The target is a KilAC domain-containing phage antirepressor protein from Bradyrhizobium, or possibly one domain of it: MRLTPAPLHLLVAVARGARLRHVDGWFSVIKRNGDFERVHGRCVNTLIKNGLVERIDRFDWRLSDAGAAWLAANGIAAKSDKPRN

The starting design is a 94-residue minibinder: SAAMTFEELLDRLRRAVRAGASYEELLALLRRYAEEAARSPDPRERRYARFARNLVNFLEREVGRLPEPERGRMAAALVEWAAEVFRRNVAEDQ

Predicted complex (target, then binder):
């Protein structure tokens, strides 16, 4: 399975600690560096349909084990072990 | 008087949301902090100014065109969420 740039960038952001939330029909992300973006539902749905993200609760989503494995299989660093600037 | 810290901004945003602050009131508070903190000699405060500016830009772009009461409701929900996230990020920086 290949991802186009937009779903791929979202998956990488979530893997690096971005908060993904669904409220009132909107998906939004807050990255750890403070960037705040609305994310189109089609982009998130691509990740959901492929099992790469999973719902935590009513609002919040996280990287799934399958998402982490996909990133690793594609040679993409998923972890952030160091403080951000 | 004393400049508002980022933690004070986050507390004031929470109180403003609970008090039913309008879209315009929330943006004004964020803009005031961002402008003052951008001039801070403390690089951490300058970084936090960027967080506040990013939230203002997002609200203006995505929320500002909505009709009332949706505009106020969405702004309050997003500001409350952002304040929760920013507070956790600040705690992790300590």
């Amino acid at each position: 399975m290949r991802l186009t740039p937009a779903p791929l960038h979202l998956l990488v952001a979530v893997a690096r600690g971005a908060r993904l939330r669904h409220v009132d029909g909107w998906f939004s992300v807050i990255k750890r560096n403070g960037d705040f973006e609305r994310v189109h539902g089609r982009c998130v749905n691509t990740l959901i349909k492929n099992g790469l993200v999973e719902r935590i609760d009513r609002f919040d989503w996280r990287l799934s084990d399958a998402g982490a494995a996909w990133l690793a299989a594609n040679g993409i660093a998923a972890k952030s072990d160091k403080p951000r600037n | 008087s004393a400049a508002m810290t980022f933690e004070e901004l986050l507390d004031r945003l929470r109180r403003a949301v609970r008090a039913g602050a309008s879209y315009e009131e929330l943006l004004a508070l964020l803009r005031r902090y961002a402008e003052e903190a951008a001039r801070s000699p403390d690089p951490r405060e300058r970084r936090y100014a960027r967080f506040a500016r990013n939230l203002v830009n997002f609200l203006e772009r995505e929320v500002g065109r909505l009709p009332e009461p949706e505009r106020g409701r969405m702004a309050a929900a997003l500001v409350e969420w952002a304040a929760e996230v920013f507070r956790r990020n600040v705690a992790e920086d300590q």

The site is a set of target strands and their connecting loops. Target W26, I30 and F36 offer hydrophobic surface, surrounded by charged residues such as R19, R21, D24, R32 and R38. The binder lays helices 3 and 4 across this surface, and every mutation below is in the binder. All structures and outcomes here are computed predictions, untested by experiment.

Does L55->F + N89->W leave predicted affinity intact? L55 in helix 3 rests against target F36, while N89 in helix 4 only grazes target K31 and R32. Predicted affinity actually rises sharply, and this mutant becomes the running best. F55 stays on target F36, and W89 lies across target I30, K31 and R32. The larger rings probably bury more surface, outweighing lost salt bridges to target D24 and R38, though this pair cannot tell us how to divide the credit.

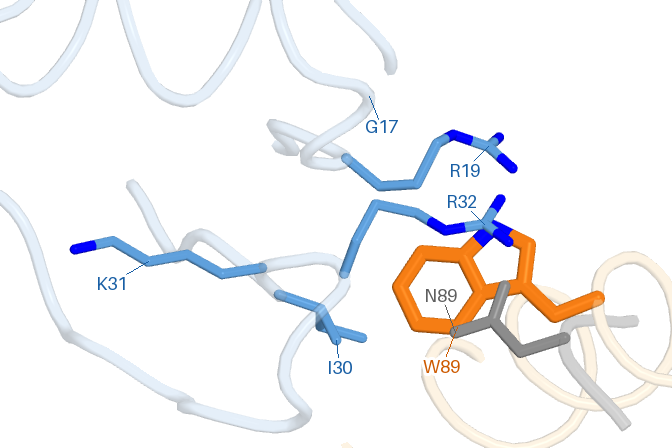
N89->W beside target I30, K31 and R32, with the old side chain gray, the new one orange and target residues blue. Dashes in these pictures mark polar contacts in a single prediction; the text counts only contacts that most of the models share.

Does N54->R compromise modelled binding relative to the running best? N54 in helix 3 hydrogen bonds to the backbone of target G34. No, the mutant roughly matches it, and N54 stays. Arginine bonds to the backbone of target N33 instead, sits against G34 and forms a salt bridge with D35. Exposed salt bridges compete with water, which may explain why this one adds so little.

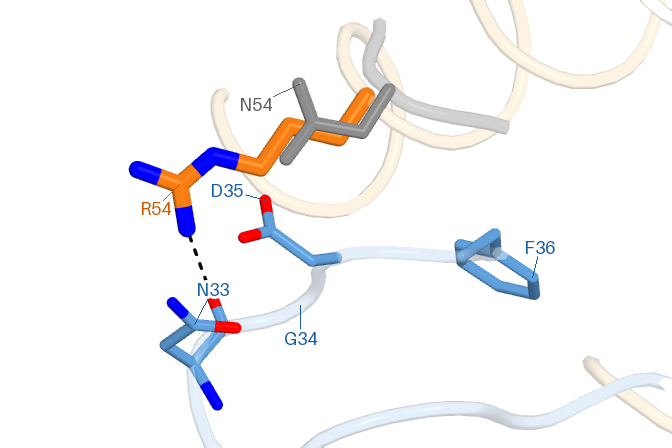
N54->R near target N33, G34 and D35.

E7->R + F55->H would impair recognition of the target: true? E7 in helix 1 has no stable target contact, and F55 leans on target F36. True, predicted recognition is badly impaired, and the binder can no longer be placed reliably. A more polar ring against target F36 is the likelier cause, but the charge reversal in helix 1 could contribute.

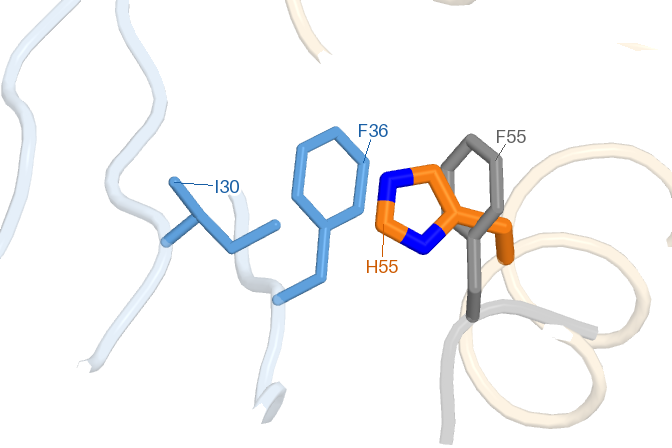
F55->H with target I30 and F36.

What does F51->S do to the strength of the complex? F51 in helix 3 covers target N33 and G34. It weakens the modelled complex. Serine only brushes target G34 and F36, and the return of a salt bridge from binder R73 to target D24 does not compensate. This loop seems to need a sizeable nonpolar side chain over it.

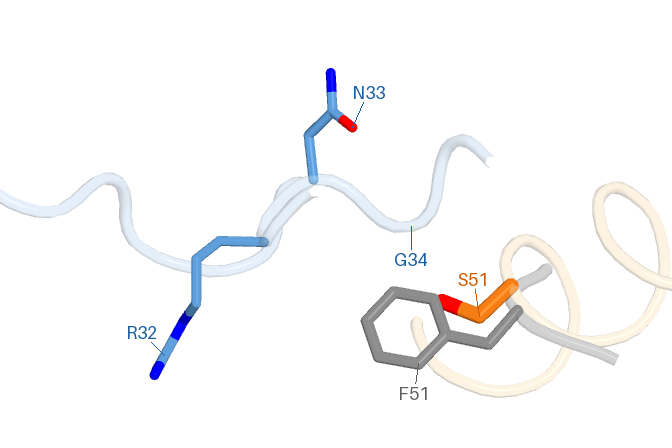
F51->S beside target R32, N33 and G34.

Is W89->Q bad news for binding? W89 spans target I30, K31 and R32. Yes, predicted binding suffers greatly, and no dependable bound arrangement emerges. Since F55 is still present, the tryptophan matters in its own right. Glutamine presumably cannot replace a broad ring lying on isoleucine and the neighboring stretch of target chain.

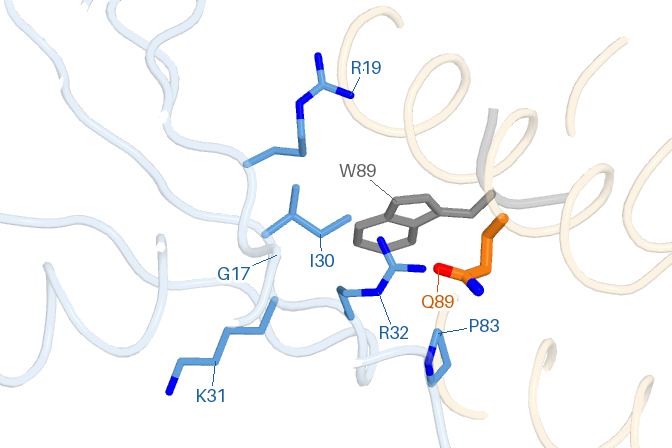
W89->Q near target I30, K31 and R32.

Does R47->A + E84->L leave affinity intact? R47 in helix 3 just reaches target R32, and E84 in helix 4 forms a salt bridge with target R21. No, computed affinity drops steeply. Neither replacement keeps a lasting hold on the target. Losing an acid beside this arginine-rich surface is a plausible cause, although the two mutations are not separated.

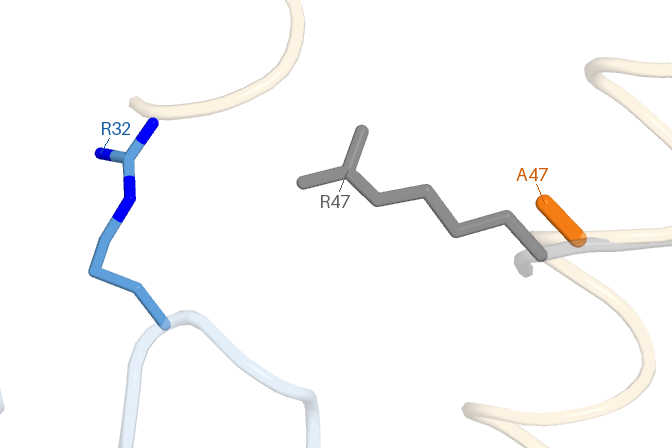
R47->A with target R32.

Does M74->N + W89->E compromise binding? In helix 4, M74 lies against target D24 and W26, and W89 against target I30, K31 and R32. Yes, the prediction is far worse, with no trustworthy placement of the binder. Glutamate might look like a good partner for lysine and arginine, but any attraction apparently fails to repay the loss of two large hydrophobic side chains.

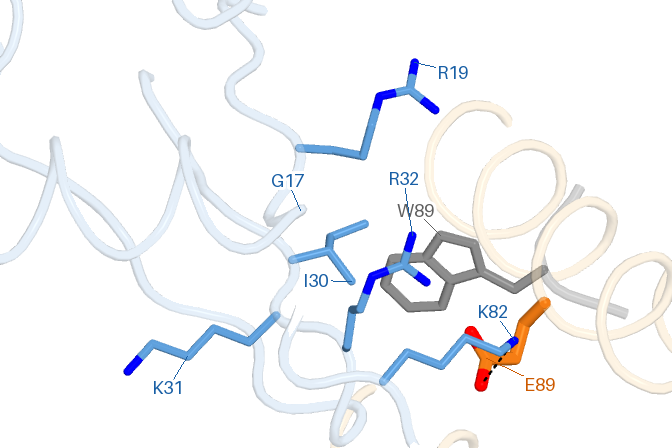
W89->E beside target I30, K31 and R32.

Is it true that F86->Y would impair recognition? F86 in helix 4 touches target F36. Not true: predicted recognition improves, and Y86 joins the running best. The tyrosine sits against target I30, while binder W81 picks up target F36 and binder R73 pairs with target D24. No hydrogen bond from the new hydroxyl appears in this structure, so the benefit may come from rearranged packing.

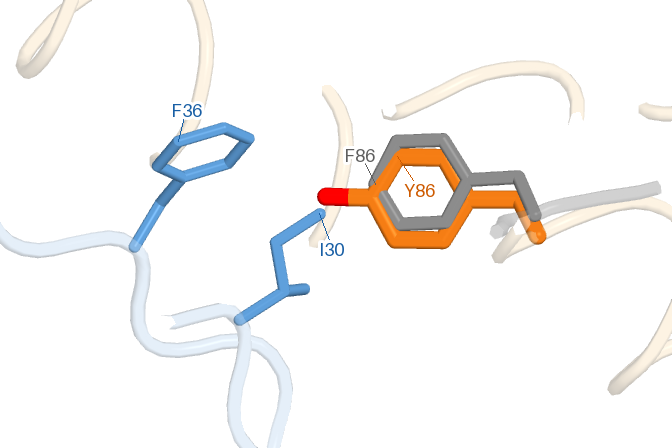
F86->Y with target I30 and F36.

What does F58->R do to the strength of the complex? F58 in helix 3 stretches over target F36, E37 and R38. It greatly weakens the predicted complex. Arginine still reaches target F36 and R38 but loses E37. Binder N54 also gives up its hydrogen bond to target G34, although binder Y86 gains one there. A flexible positive side chain next to target R38 is probably a poor substitute for a flat ring.

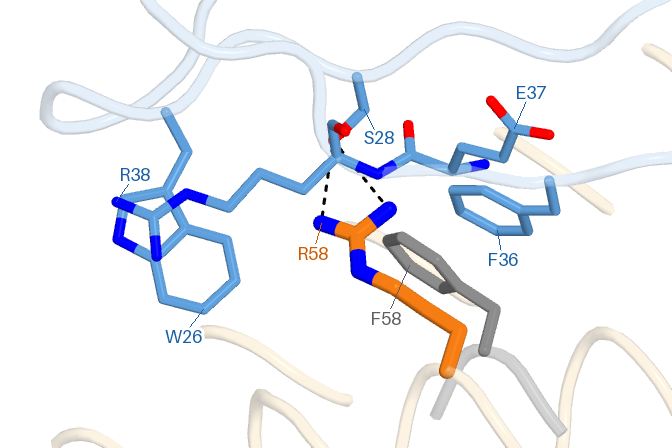
F58->R near target F36, E37 and R38.

With Y86 now in place, is W89->Q bad news for binding? The tryptophan still covers target I30, K31 and R32. Yes, modelled binding again suffers heavily, and the binder's position becomes uncertain. Y86 also touches target I30, but apparently cannot stand in for W89.

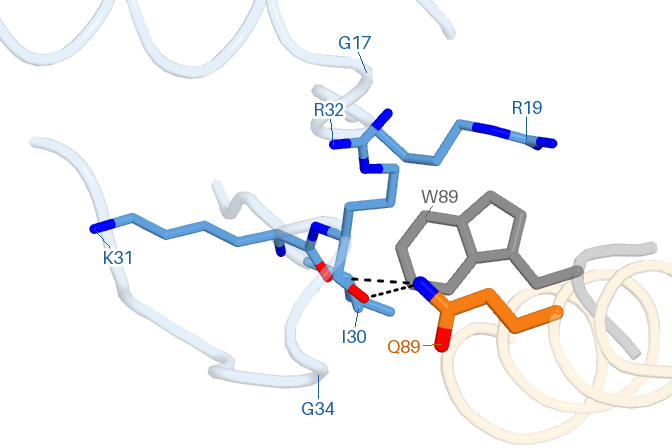
W89->Q with target I30, K31, R32 and G34.

Does A77->H leave affinity intact? A77 in helix 4 makes no consistent contact with the target. Better than intact: expected affinity increases, and H77 is carried forward. The histidine hydrogen bonds to target R21 and nestles against V23 and F59. A ring with polar nitrogens likely suits this mixed patch, extending the interface where alanine is too short to reach.

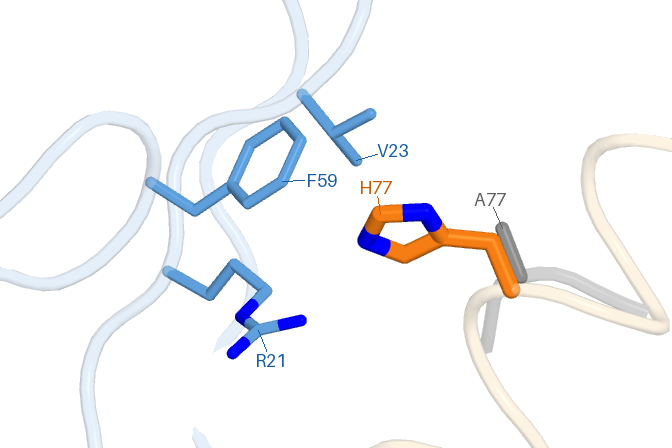
A77->H beside target R21, V23 and F59.

Does F55->L + W89->N compromise binding relative to the running best? This restores the starting residues where F55 meets target F36 and W89 meets target I30, K31 and R32. Yes, it severely compromises predicted binding. Leucine keeps touching target F36, but asparagine only skims R32. New hydrogen bonds, from binder N54 to target D35 and binder Y86 to target G34, seem unable to replace the aromatic packing.

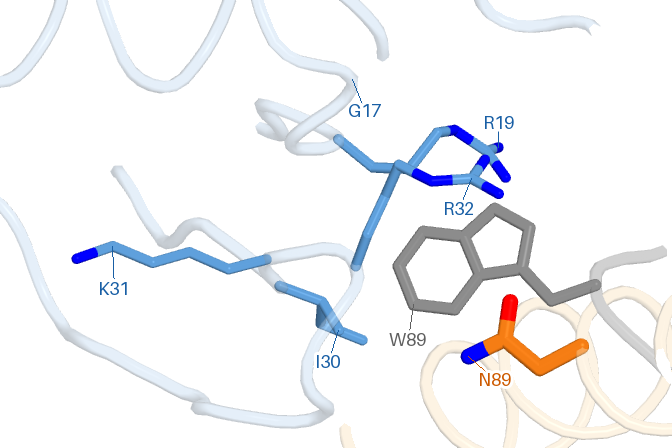
W89->N near target I30, K31 and R32.

N54->W would impair recognition: true? N54 now both touches target G34 and hydrogen bonds to its backbone. True, computed recognition is far poorer, and no convincing complex forms. Length alone is an unlikely explanation, since arginine is tolerated in the earlier mutant. A rigid, bulky ring may be unable to fit against the loop and still bond to its backbone.

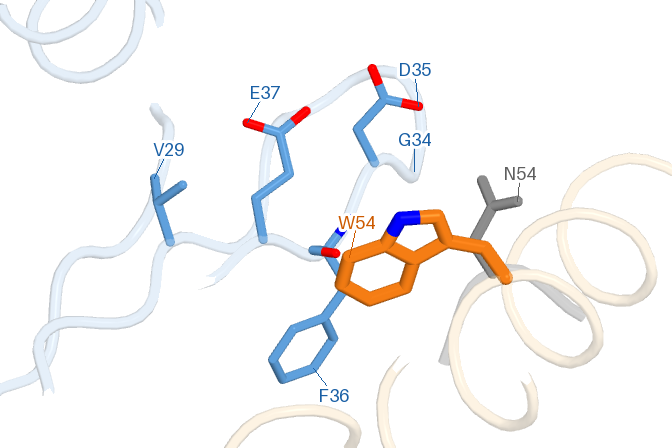
N54->W laid onto the earlier design's pose, near target G34, D35 and F36.

What does N54->Q + F55->I do to the strength of the complex? These helix 3 neighbors hold target G34 and F36, respectively. The pair weakens the modelled complex drastically, leaving the binding mode unresolved. Both mutations look mild, but glutamine moves the amide outward and isoleucine replaces a ring with a shorter, branched group. Either could be responsible.

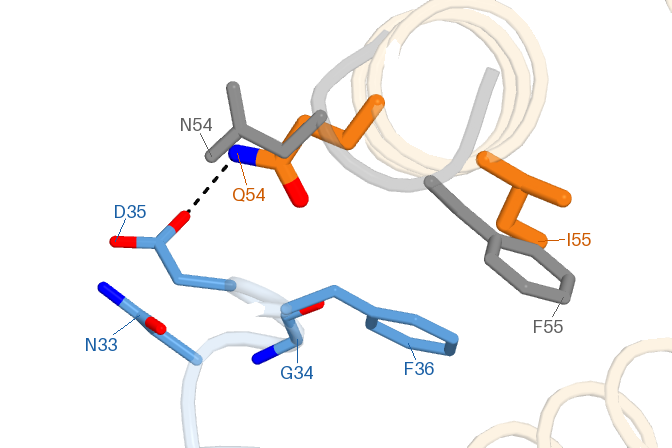
N54->Q + F55->I with target G34, D35 and F36.

Is R65->D bad news for binding? R65 sits in a binder loop without a regular target partner. No, the prediction is about the same, and the running best is unchanged. Aspartate finds no partner either, which probably explains why a full charge reversal matters so little.

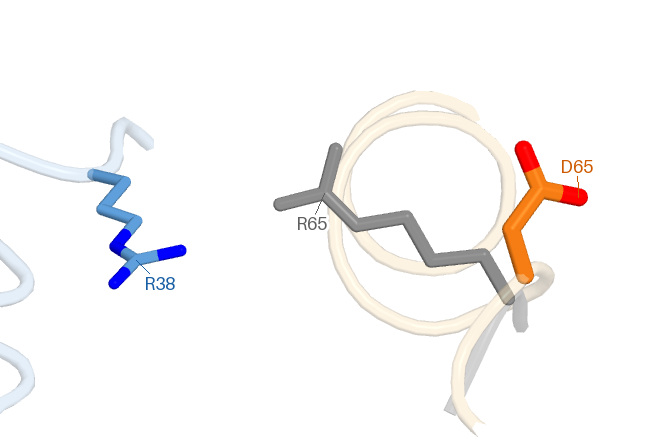
R65->D with target R38.

Does R14->E + F51->I leave affinity intact? R14 in helix 1 does not engage the target, while F51 covers target N33 and G34. Yes, predicted affinity holds about level, and the mutant is not carried forward. Isoleucine settles on target G34 and F36, apparently supplying the nonpolar bulk that serine lacks. Elsewhere, gains and losses may cancel: binder R47 and R61 hydrogen bond to the target backbone, while binder E62 loses its salt bridge to target R38 and binder W81 leaves target F36.

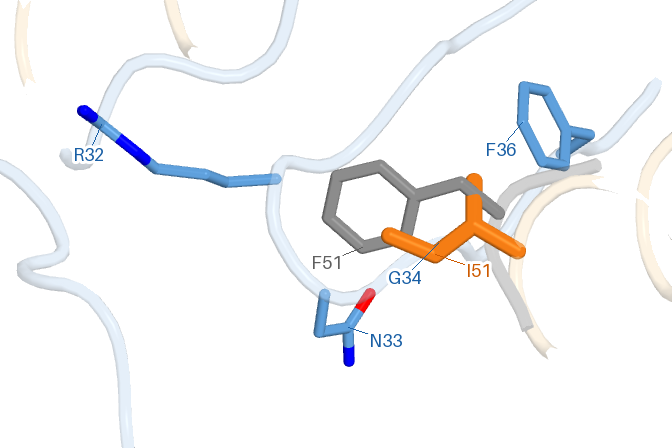
F51->I beside target N33, G34 and F36.

Does R65->L + E84->L compromise binding? R65 has no steady partner, and E84 now only lightly touches target R21. Yes, computed binding falls a long way, with neither leucine engaging the target. Suspicion falls on E84->L, since it appears in two poor mutants and position 65 tolerates aspartate. Still, it is never tested alone, and such a faint contact does not explain so large a loss.

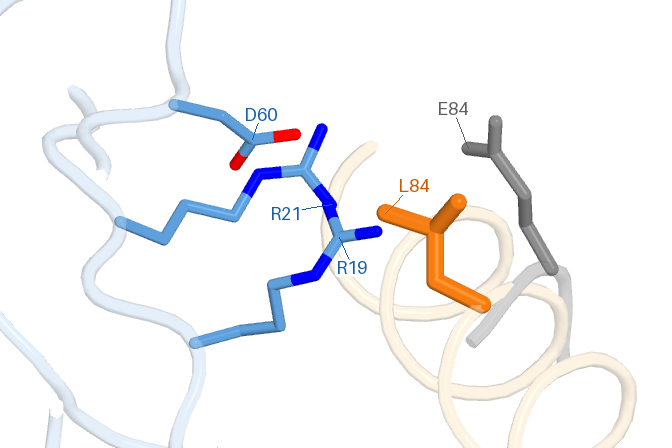
E84->L near target R19, R21 and D60.

Is it true that F55->L + M74->K would impair recognition? F55 rests on target F36, and M74 on target V23, D24 and W26. True, predicted recognition is much worse. Leucine retains target F36. Lysine keeps target W26 and gains a salt bridge and a backbone hydrogen bond with D24, but loses V23. The cost of partly burying a charge, the missing ring at 55, or both may outweigh those new bonds.

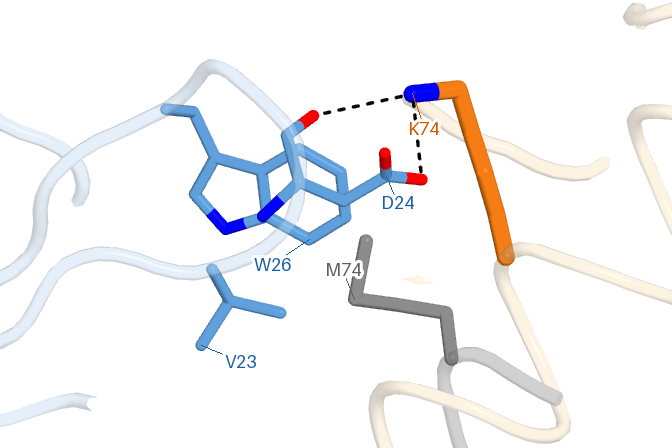
M74->K with target V23, D24 and W26.

The best design overall carries L55->F + A77->H + F86->Y + N89->W. Its interface is confidently modelled, and it is predicted to bind far better than the start: SAAMTFEELLDRLRRAVRAGASYEELLALLRRYAEEAARSPDPRERRYARFARNFVNFLEREVGRLPEPERGRMAAHLVEWAAEVYRRWVAEDQ

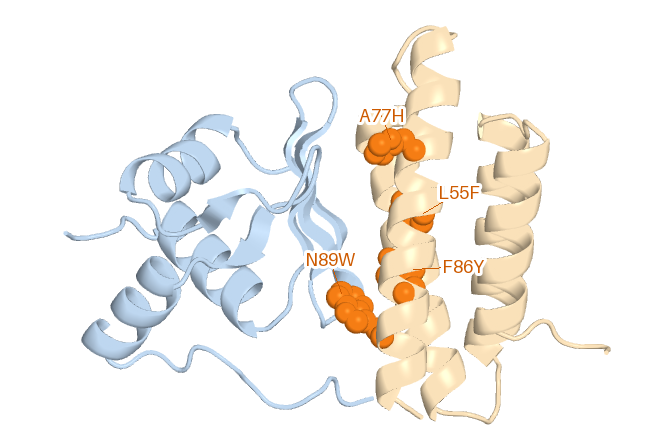
The final complex, with the target pale blue, the binder pale orange and side chains that differ from the start as orange spheres.

So what does this target want? The predictions favor two helices rich in aromatic side chains, centered on target I30 and F36. On helix 4, the clearest preference is tryptophan at 89, spanning target I30 through R32. Tyrosine at 86 improves on phenylalanine, and histidine at 77 adds the patch at target R21, V23 and F59. Binder W81, A82 and V85 fill out the interface, though none is mutated here.

On helix 3, the predictions favor phenylalanine at 58, nonpolar bulk at 51, and a side chain at 54 that can hydrogen bond to the target loop's backbone, as asparagine and arginine do. They also support keeping binder F55, M74 and E84, with the caution that this evidence comes only from paired mutations.

The things to avoid, by these predictions, are polar replacements at 89, arginine at 58, serine at 51 and tryptophan at 54. New salt bridges and hydrogen bonds do not rescue the mutants that fare worse after losing a ring, so polar contacts look most useful when they add to the packing already there.